A lone tryptophan sits in a greasy patch on an uncharacterized 23.6 kDa protein from Bacillus thuringiensis, with charged residues nearby and an exposed strand alongside. Our 89-residue minibinder lays its second helix across that patch and pairs its first strand with the target's. All structures and outcomes here are computed predictions, plausible but untested by experiment.

The target: MTNTIDFKHVEKNARIRDFENEKEKFKQDHNGINQEEVNQAMQVLSKATGGKEIFIGTKRSPQSKVKFAQFIQDNWDYALENAFFTDEEMLFLLRIQRFLQFKSNCIVNDIHSRNALPMSQKQIADRLKTDKSKISRIVNSLVQKGVIVKANGHKPEGVKARTYALFINPNIIYSGERDNVETTLKALFMNSKSLFKKFPIALF

The starting binder: MTKEEIQEEIKEYLRAIAEEQGADLDDRELKFLAVIVYLLVRSGAGIDFDNPDFSLVAIVVDPNKEEPQVLEITVNQLKELRQFVLENE

Modelled complex:
């Protein structure tokens, strides 16, 4: 069952080299971070802020793309040193970061959809498998701290309950381009700027 | 152990991982990551412990360095840290 032909020695060596190259690419893709995701994270770096940035994400397979949210090191150092967040608040922020819509920083149901919808606090509670009352307390605390802004949603005809969209202050966690924080997002947090004046880095 | 003592041990565990991976992370960066990892492993939130390919990835971009530093924490490492946290809290 062997069909080895001696004159194919050169072709055999070329195939061996190709296999070793493919193995090295496989190791890079399966044992490390995808270089394209690193390059995208670097593209959002702003030297104007002067601070280190930490990007955190999860990888579900060696070949999956990692979705990152930005954490500004100096701001989080300040928050931790001053006990700005409770553990519950920090855990909430870490759990919802994957739901932050790119550029708007809105907590949405599907960050990959062009038609993503803001999640209600009940929907967030369901997604996090956490009591709605606990989510409401955490959200209200983060609103008072200037970390979350509730924006009024539309009230459809015949619906009595108002639905709020929840936005995260980009100085805490940001999903977007640092040099181009959108005007509407800046406007949402203008009244919170005094609450953040002791934070060392301001994206706007 | 106190929460702070547990986080300090996690920080040193992460430092060892970073050294193995060739990531140059300073004490401030490792302290932040230790707090994050502590919260995630204590709660189990967002970690797919049944997926052997799952990992938590951190990229640190320092404007004073020529390249980003990358730390990958495997699911097996996260399991070890979770066991440590739950046994000592």
């Amino acid at each position: 069952m062997t069909n080895t032909i001696d004159f194919k020695h050169v072709e055999k060596n070329a195939r061996i080299r190709d296999f070793e190259n493919e193995k090295e690419k496989f190791k890079q893709d399966h044992n490390g971070i995808n270089q394209e995701e690193v390059n995208q994270a670097m593209q959002v770096l702003s030297k104007a802020t002067g601070g280190k940035e930490i990007f955190i994400g999860t990888k579900r397979s060696p070949q999956s793309k990692v979705k990152f949210a930005q954490f500004i090191q100096d701001n989080w150092d300040y928050a931790l040193e001053n006990a700005f967040f409770t553990d519950e608040e920090m855990l909430f922020l870490l759990r919802i970061q994957r739901f932050l819509q790119f550029k708007s920083n809105c907590i949405v149901n599907d960050i990959h959809s062009r038609n993503a919808l803001p999640m209600s606090q009940k929907q967030i509670a369901d997604r996090l498998k956490t009591d709605k009352s606990k989510i409401s307390r955490i959200v209200n605390s983060l609103v008072q701290k200037g970390v979350i802004v509730k924006a009024n949603g539309h009230k459809p005809e015949g619906v009595k309950a108002r639905t709020y969209a929840l936005f995260i202050n980009p100085n805490i966690i940001y999903s977007g381009e640092r040099d181009n924080v959108e005007t509407t997002l800046k406007a949402l947090f203008m009244n919170s700027k005094s609450l953040f004046k002791k934070f060392p880095i301001a994206l706007f | 152990m106190t929460k702070e003592e547990i986080q300090e041990e996690i920080k040193e565990y992460l430092r060892a991982i970073a050294e193995e991976q060739g990531a140059d992370l300073d004490d401030r960066e490792l302290k932040f990551l230790a707090v994050i990892v502590y919260l995630l492993v204590r709660s189990g939130a967002g970690i797919d412990f049944d997926n052997p390919d799952f990992s938590l990835v951190a990229i640190v971009v320092d404007p004073n360095k020529e390249e980003p530093q990358v730390l990958e924490i495997t699911v097996n490492q996260l399991k070890e840290l979770r066991q440590f946290v739950l046994e000592n809290e």

Each step mutates the template, meaning the best binder so far.

In step 1, glutamine in place of Glu29 is predicted to improve binding greatly. This second-helix position trades a salt bridge with the target's Lys52 for a hydrogen bond to its Gln73. The binder's Asp26 and Asp62 already pair with that lysine, so a neutral amide may serve better than a third acid. Gln29 joins the template.

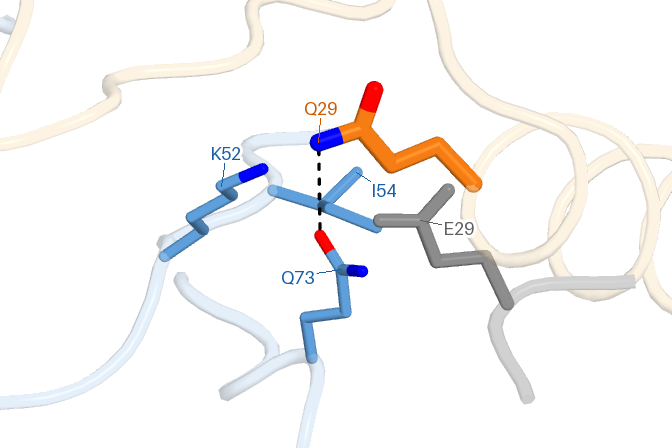
Glutamine (orange) in place of Glu29 (gray), with target Lys52, Ile54 and Gln73 in blue. These views use one predicted model apiece and draw its polar contacts as dashes; a bond that most other predictions lack is treated as absent in the text.

Step 2 puts methionine in place of Ala58, glutamine in place of Asp62, leucine in place of Pro68 and lysine in place of Thr74, a large predicted setback. Leu68 and Lys74 find new contacts, but the binder shifts and both its salt bridges to target Lys52 break, which may explain the loss.

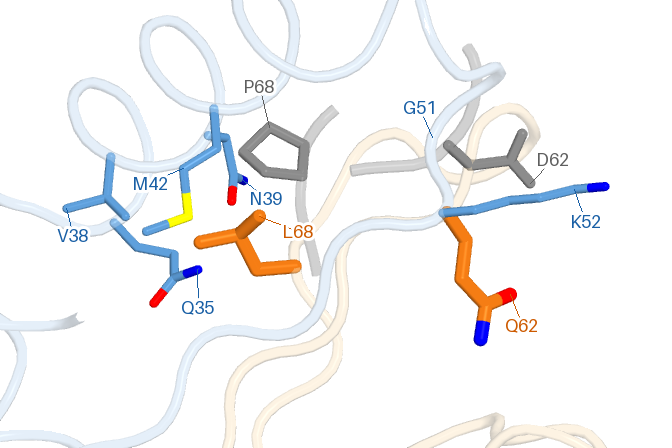
Leucine for Pro68 and glutamine for Asp62, near target Val38, Asn39, Met42 and Lys52.

Step 3's variant, with valine in place of Ile17 and lysine in place of Arg28, is modelled as a stronger binder and becomes the template. The pose shifts, Val17 makes no lasting contact, and Lys28 rests on target Asp77 without arginine's salt bridges. These contacts don't explain the gain.

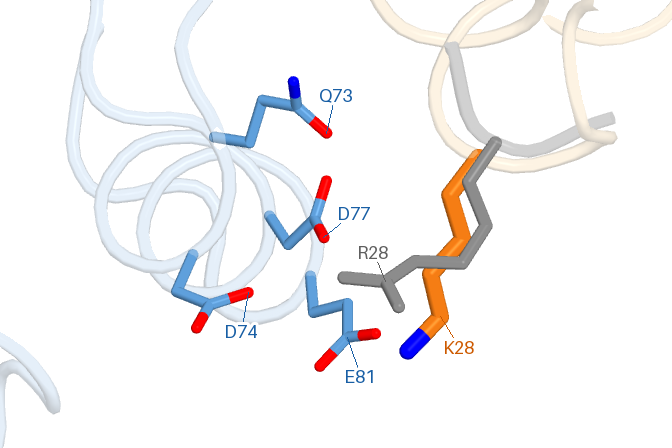
Lysine for Arg28, near target Asp74 and Asp77.

Bearing phenylalanine in place of Asp53, the step 4 binder has about the same predicted strength, so the template stays. Acid and ring both lean on the target's Pro62, suggesting an undemanding loop position.

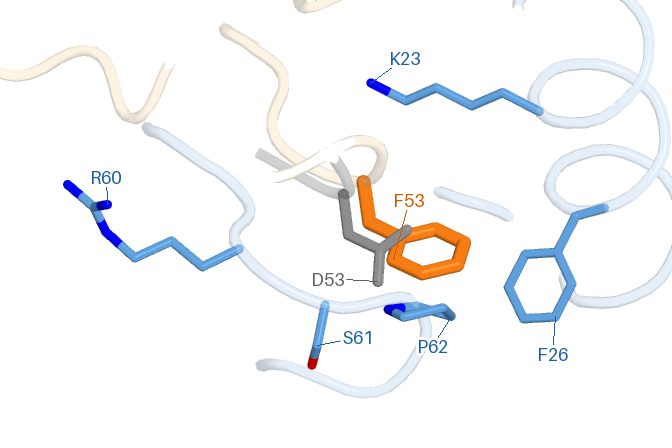
Phenylalanine for Asp53, near target Arg60 and Pro62.

With arginine in place of Lys28, serine in place of Ile36, aspartate in place of Gly46 and proline in place of Glu66, step 5 is expected to stick better. Arg28 regains a salt bridge to target Asp77, and Asp46, in a loop, pairs with the target's positive Arg95 and Arg98. The smaller Ser36 still touches target Leu94, while Pro66 has no steady partner. All four carry forward, with the credit undivided.

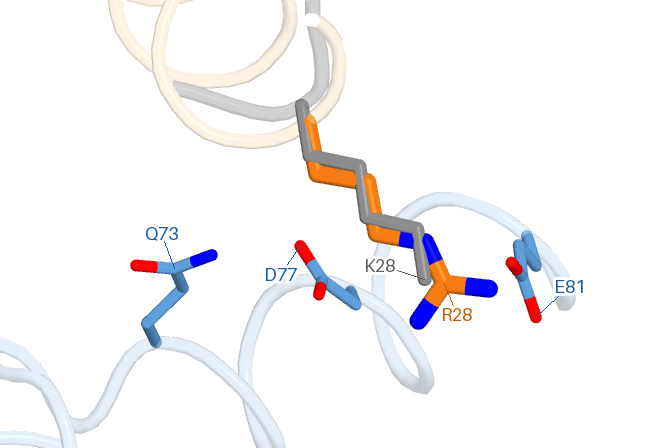
Arginine for Lys28, near target Gln73, Asp77 and Glu81.

In step 6, isoleucine in place of Val17 and leucine in place of Glu67 have no real effect on predicted binding. Leu67 reaches from its loop to the target's Arg15 and Ile16, while the binder's Arg28 swaps one acidic partner for another. Neither mutation is kept.

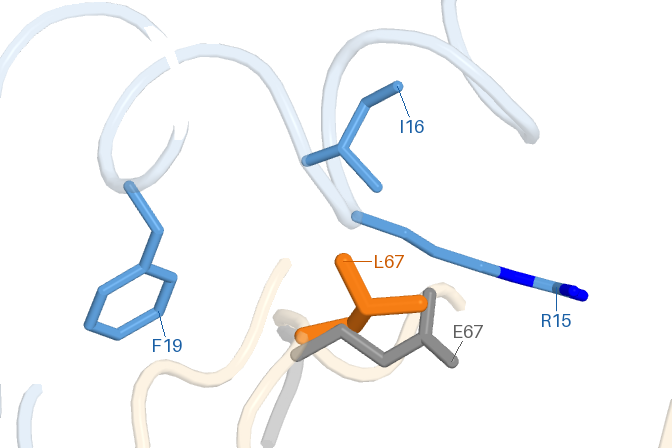
Leucine for Glu67, near target Arg15 and Ile16, with the old binder overlaid on the new pose.

Step 7, tryptophan in place of Asp46 and threonine in place of Phe54, is computed to be neutral and is set aside. The big ring spreads across the target from Ile56 to Arg98, perhaps offsetting the lost salt bridges and the packing that Phe54 supplied against target Thr58 and Arg60.

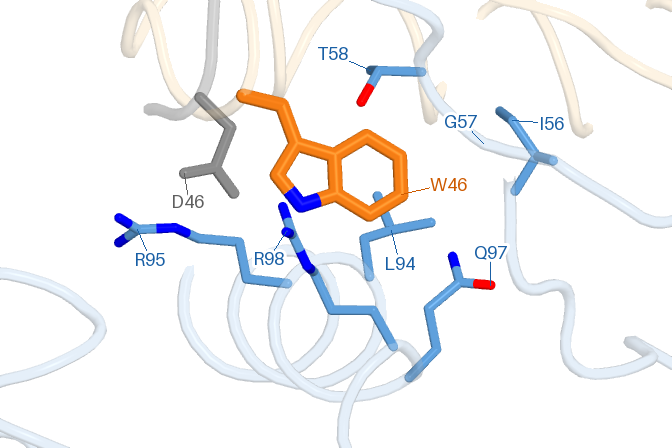
Tryptophan for Asp46, near target Ile56, Thr58, Arg95 and Arg98.

Step 8's variant has aspartate in place of Glu20, phenylalanine in place of Ser36, glycine in place of Asp46 and lysine in place of Ser55, and is predicted to be far weaker. Phe36 reaches the greasy patch around target Trp76, but the binder sits differently, without its backbone bond to target Lys59 or the salt bridges from position 46. An attractive local contact can come with a poorer overall fit.

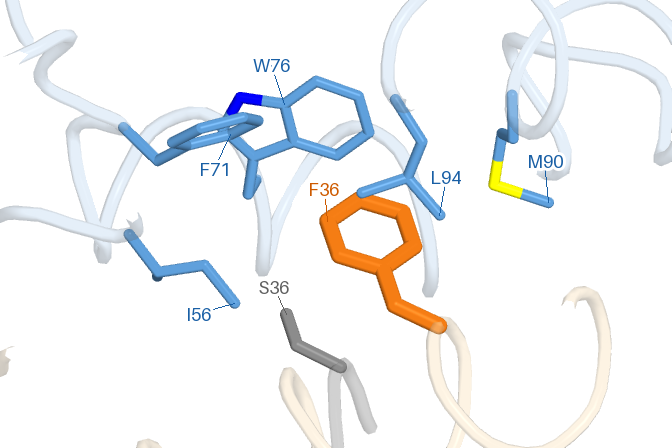
Phenylalanine for Ser36, near target Phe71, Trp76, Met90 and Leu94.

Bearing glutamine in place of Ser55 and serine in place of Leu56, step 9 shows little change in modelled strength and is not kept. Position 56 lets go of target Ile56, but Gln55 still bonds to target Lys59. That bond runs between backbones, so it need not depend on one side chain.

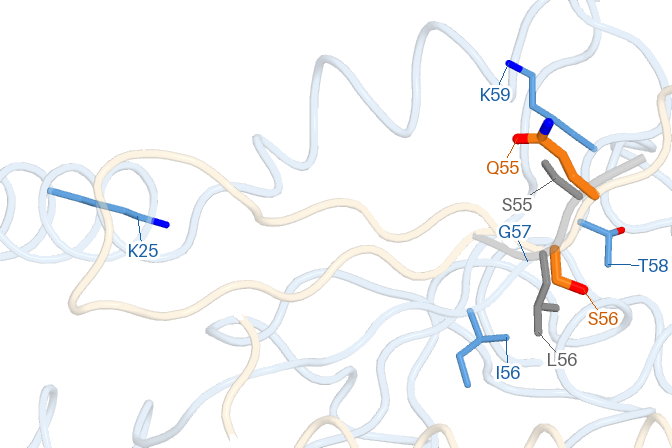
Glutamine for Ser55 and serine for Leu56, along target Ile56 to Lys59.

With aspartate in place of Asn51 and isoleucine in place of Phe84, step 10 is expected to stick about as well as the template, which stays. The loop loses a hydrogen bond to target Arg60 and the third helix leaves target Phe7, though new first-helix contacts may compensate.

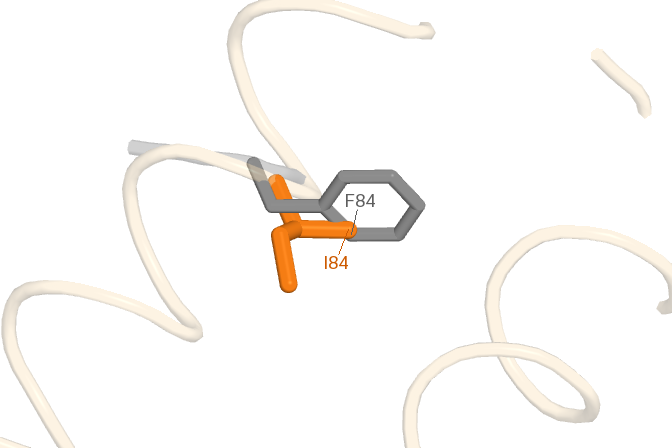
Isoleucine for Phe84, with the old binder overlaid on the new pose and no target residue nearby.

In step 11, leucine in place of Glu67, on its own, leaves predicted binding much the same. Neither side chain holds on to the target here, and the template is unchanged.

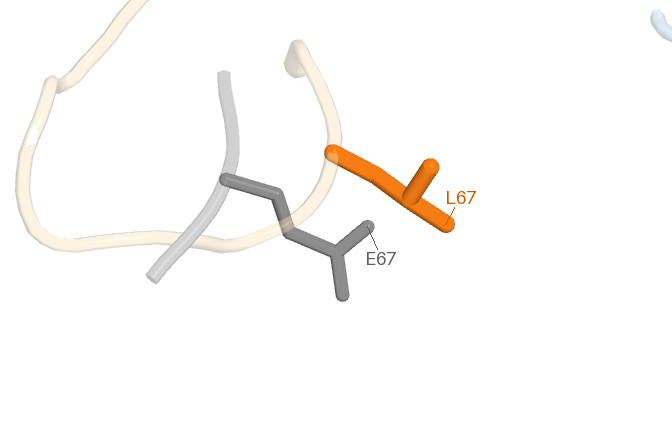
Leucine for Glu67, with no target residue close enough to draw.

Step 12, alanine in place of Ser36 and tyrosine in place of Asp53, is a neutral change in the model and is dropped. Alanine touches target Leu94 as serine does, while the tyrosine exchanges the target's Pro62 for its Lys25 and Asp29.

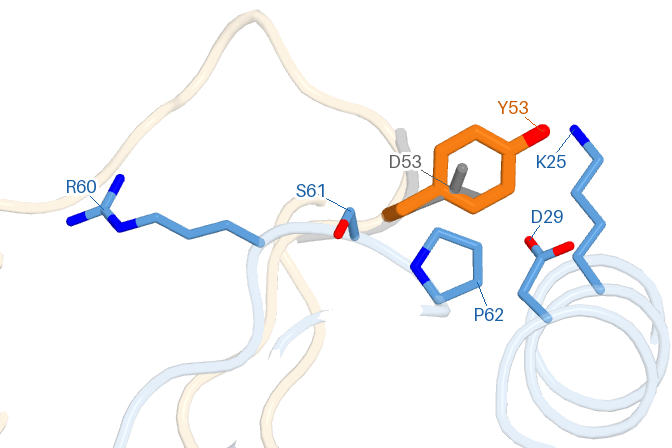
Tyrosine for Asp53, near target Lys25, Asp29 and Pro62.

Step 13's variant, with glutamine in place of Glu20 and tryptophan in place of Asp46, is predicted to be far weaker. The salt bridges from position 46 vanish, and Gln20, in the first helix, picks up the target's Ile5, Glu22 and Lys23. Since Trp46 is tolerated in step 7, suspicion falls on Gln20 or the combination.

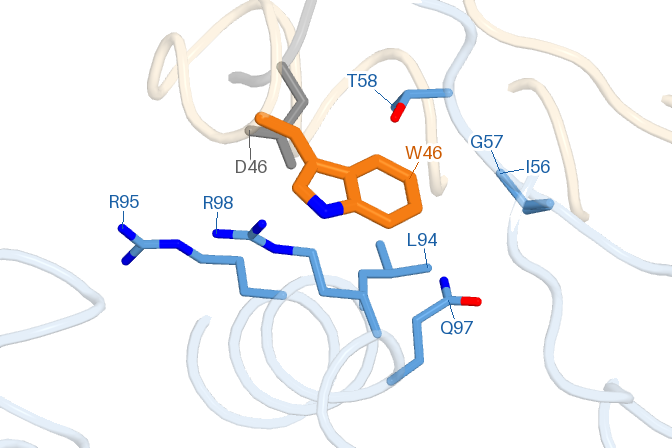
Tryptophan for Asp46, near target Ile56, Thr58, Gln97 and Arg98.

Bearing tryptophan in place of both Leu39 and Ala58, arginine in place of Ser55 and phenylalanine in place of Ile59, step 14 is computed to bind far less strongly. The binder cannot be placed reliably at all. In the template, Leu39 nestles against target Met90 and Leu94, and Ile59 against target Phe55 and Phe68, so the added bulk may overcrowd both helix and strand.

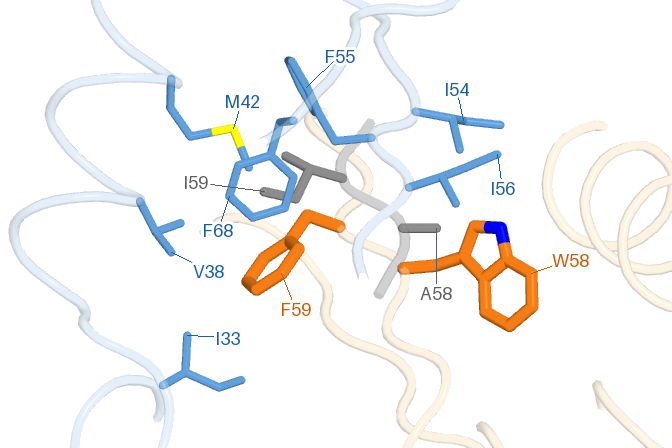
Phenylalanine for Ile59 and tryptophan for Ala58, near target Phe55 and Phe68.

With aspartate in place of Glu20, threonine in place of Asp46, serine in place of Pro63 and isoleucine in place of Pro68, step 15 is expected to stick worse. Ser63 gains a backbone bond to target Gly51, but position 46 loses its salt bridges and position 68 leaves target Val38 and Met42. No single cause can be picked out.

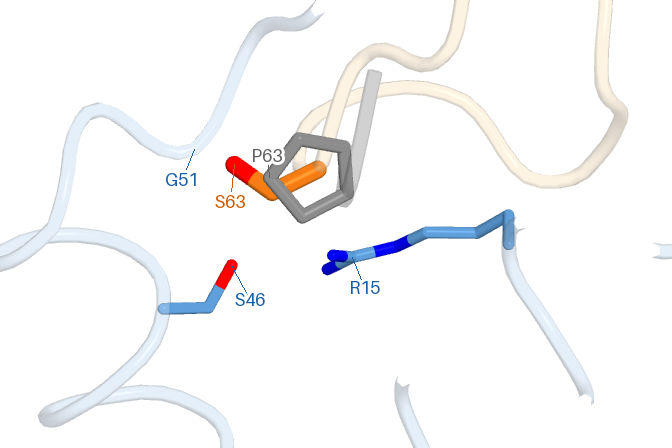
Serine for Pro63, near target Ser46 and Gly51, with the old binder overlaid on the new pose.

In step 16, valine in place of Ile10 and glutamate in place of Ala45 have little effect on predicted binding and are not kept. Glu45 adds a salt bridge to target Arg95, possibly redundant beside the one from the binder's Asp46.

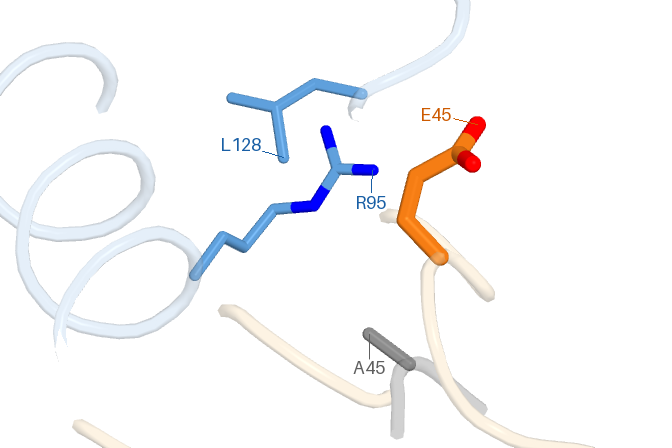
Glutamate for Ala45, near target Arg95 and Leu128.

Step 17, aspartate in place of Ala16 and methionine in place of Glu80, is predicted to be neutral, leaving the template as it is. Both helical positions have little or no contact with the target before or after.

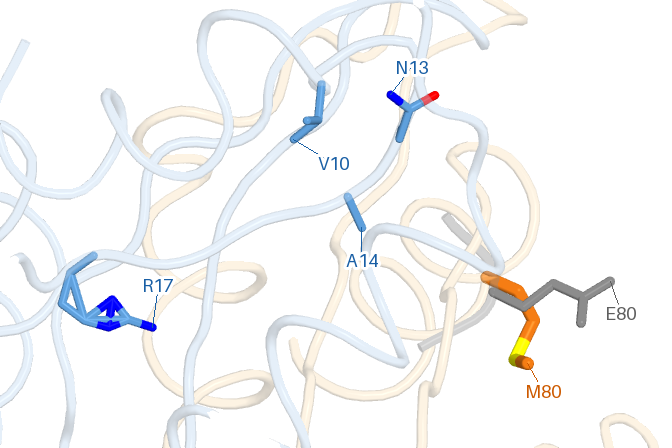
Methionine for Glu80, near target Val10, Asn13 and Arg17.

Step 18's variant, with arginine in place of Lys31 and leucine in place of Glu67, is modelled as slightly stronger and becomes the template. Arg31 settles on target Leu80, which the lysine only grazed, and the binder's Asp26 gains a hydrogen bond to target Gln73. Leu67 alone is neutral in step 11, pointing to Arg31 or the pair.

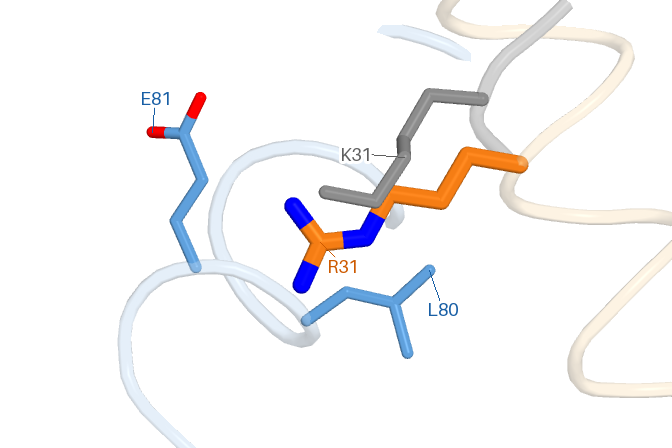
Arginine for Lys31, near target Leu80 and Glu81.

Bearing glycine in place of Asp46, step 19 binds with about the same predicted strength, and the template stays. The salt bridges to target Arg95 and Arg98 go, while the binder's Phe32 and Leu33 regain target Ile56. Those bridges seem dispensable, at least in this template.

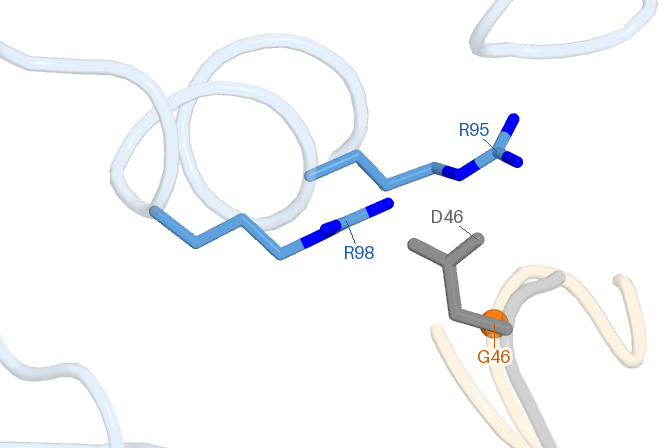
Glycine for Asp46, near target Arg95 and Arg98.

The best design is that of step 18, predicted to bind far better than the start, with a confidently modelled interface. It carries Val17, Gln29, Arg31, Ser36, Asp46, Pro66 and Leu67.

Its sequence: MTKEEIQEEIKEYLRAVAEEQGADLDDRQLRFLAVSVYLLVRSGADIDFDNPDFSLVAIVVDPNKPLPQVLEITVNQLKELRQFVLENE

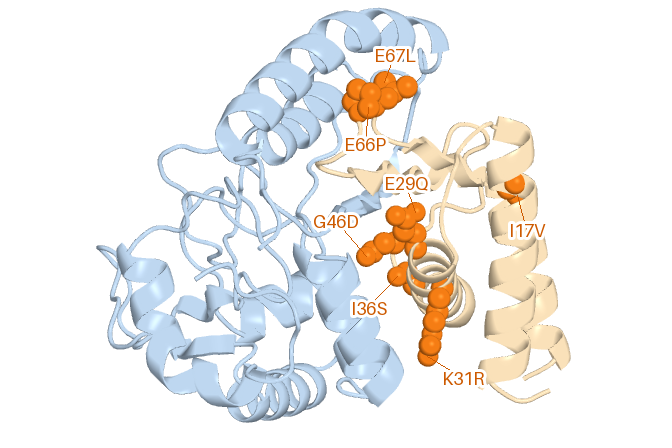
The final complex, with the target pale blue, the binder pale orange and side chains that differ from the start as orange spheres.

So what does this target want? The predictions favor a binder strand whose positions 55, 57, 59 and 61 pair with the target backbone from Lys59 to Glu53, with hydrophobic Ile59 and Val61 covering target Phe55. Beside it, they favor a helix that offers aromatic Phe32 and aliphatic Val35 and Leu39 to the target's Trp76, Leu80 and Met90, with a small residue sufficing at 36.

At the rim, the clearest preference is a neutral glutamine at binder position 29, facing target Gln73. The best design also sets acids at 26 and 62 against target Lys52, and arginines at 28 and 31 against target Asp77 and Leu80. Binder positions 46, 53 and 67 look forgiving. The predictions disfavor adding bulk to helix and strand together, losing the salt bridges to target Lys52, and replacing the binder's Glu20, though each of those warnings comes from variants with several mutations.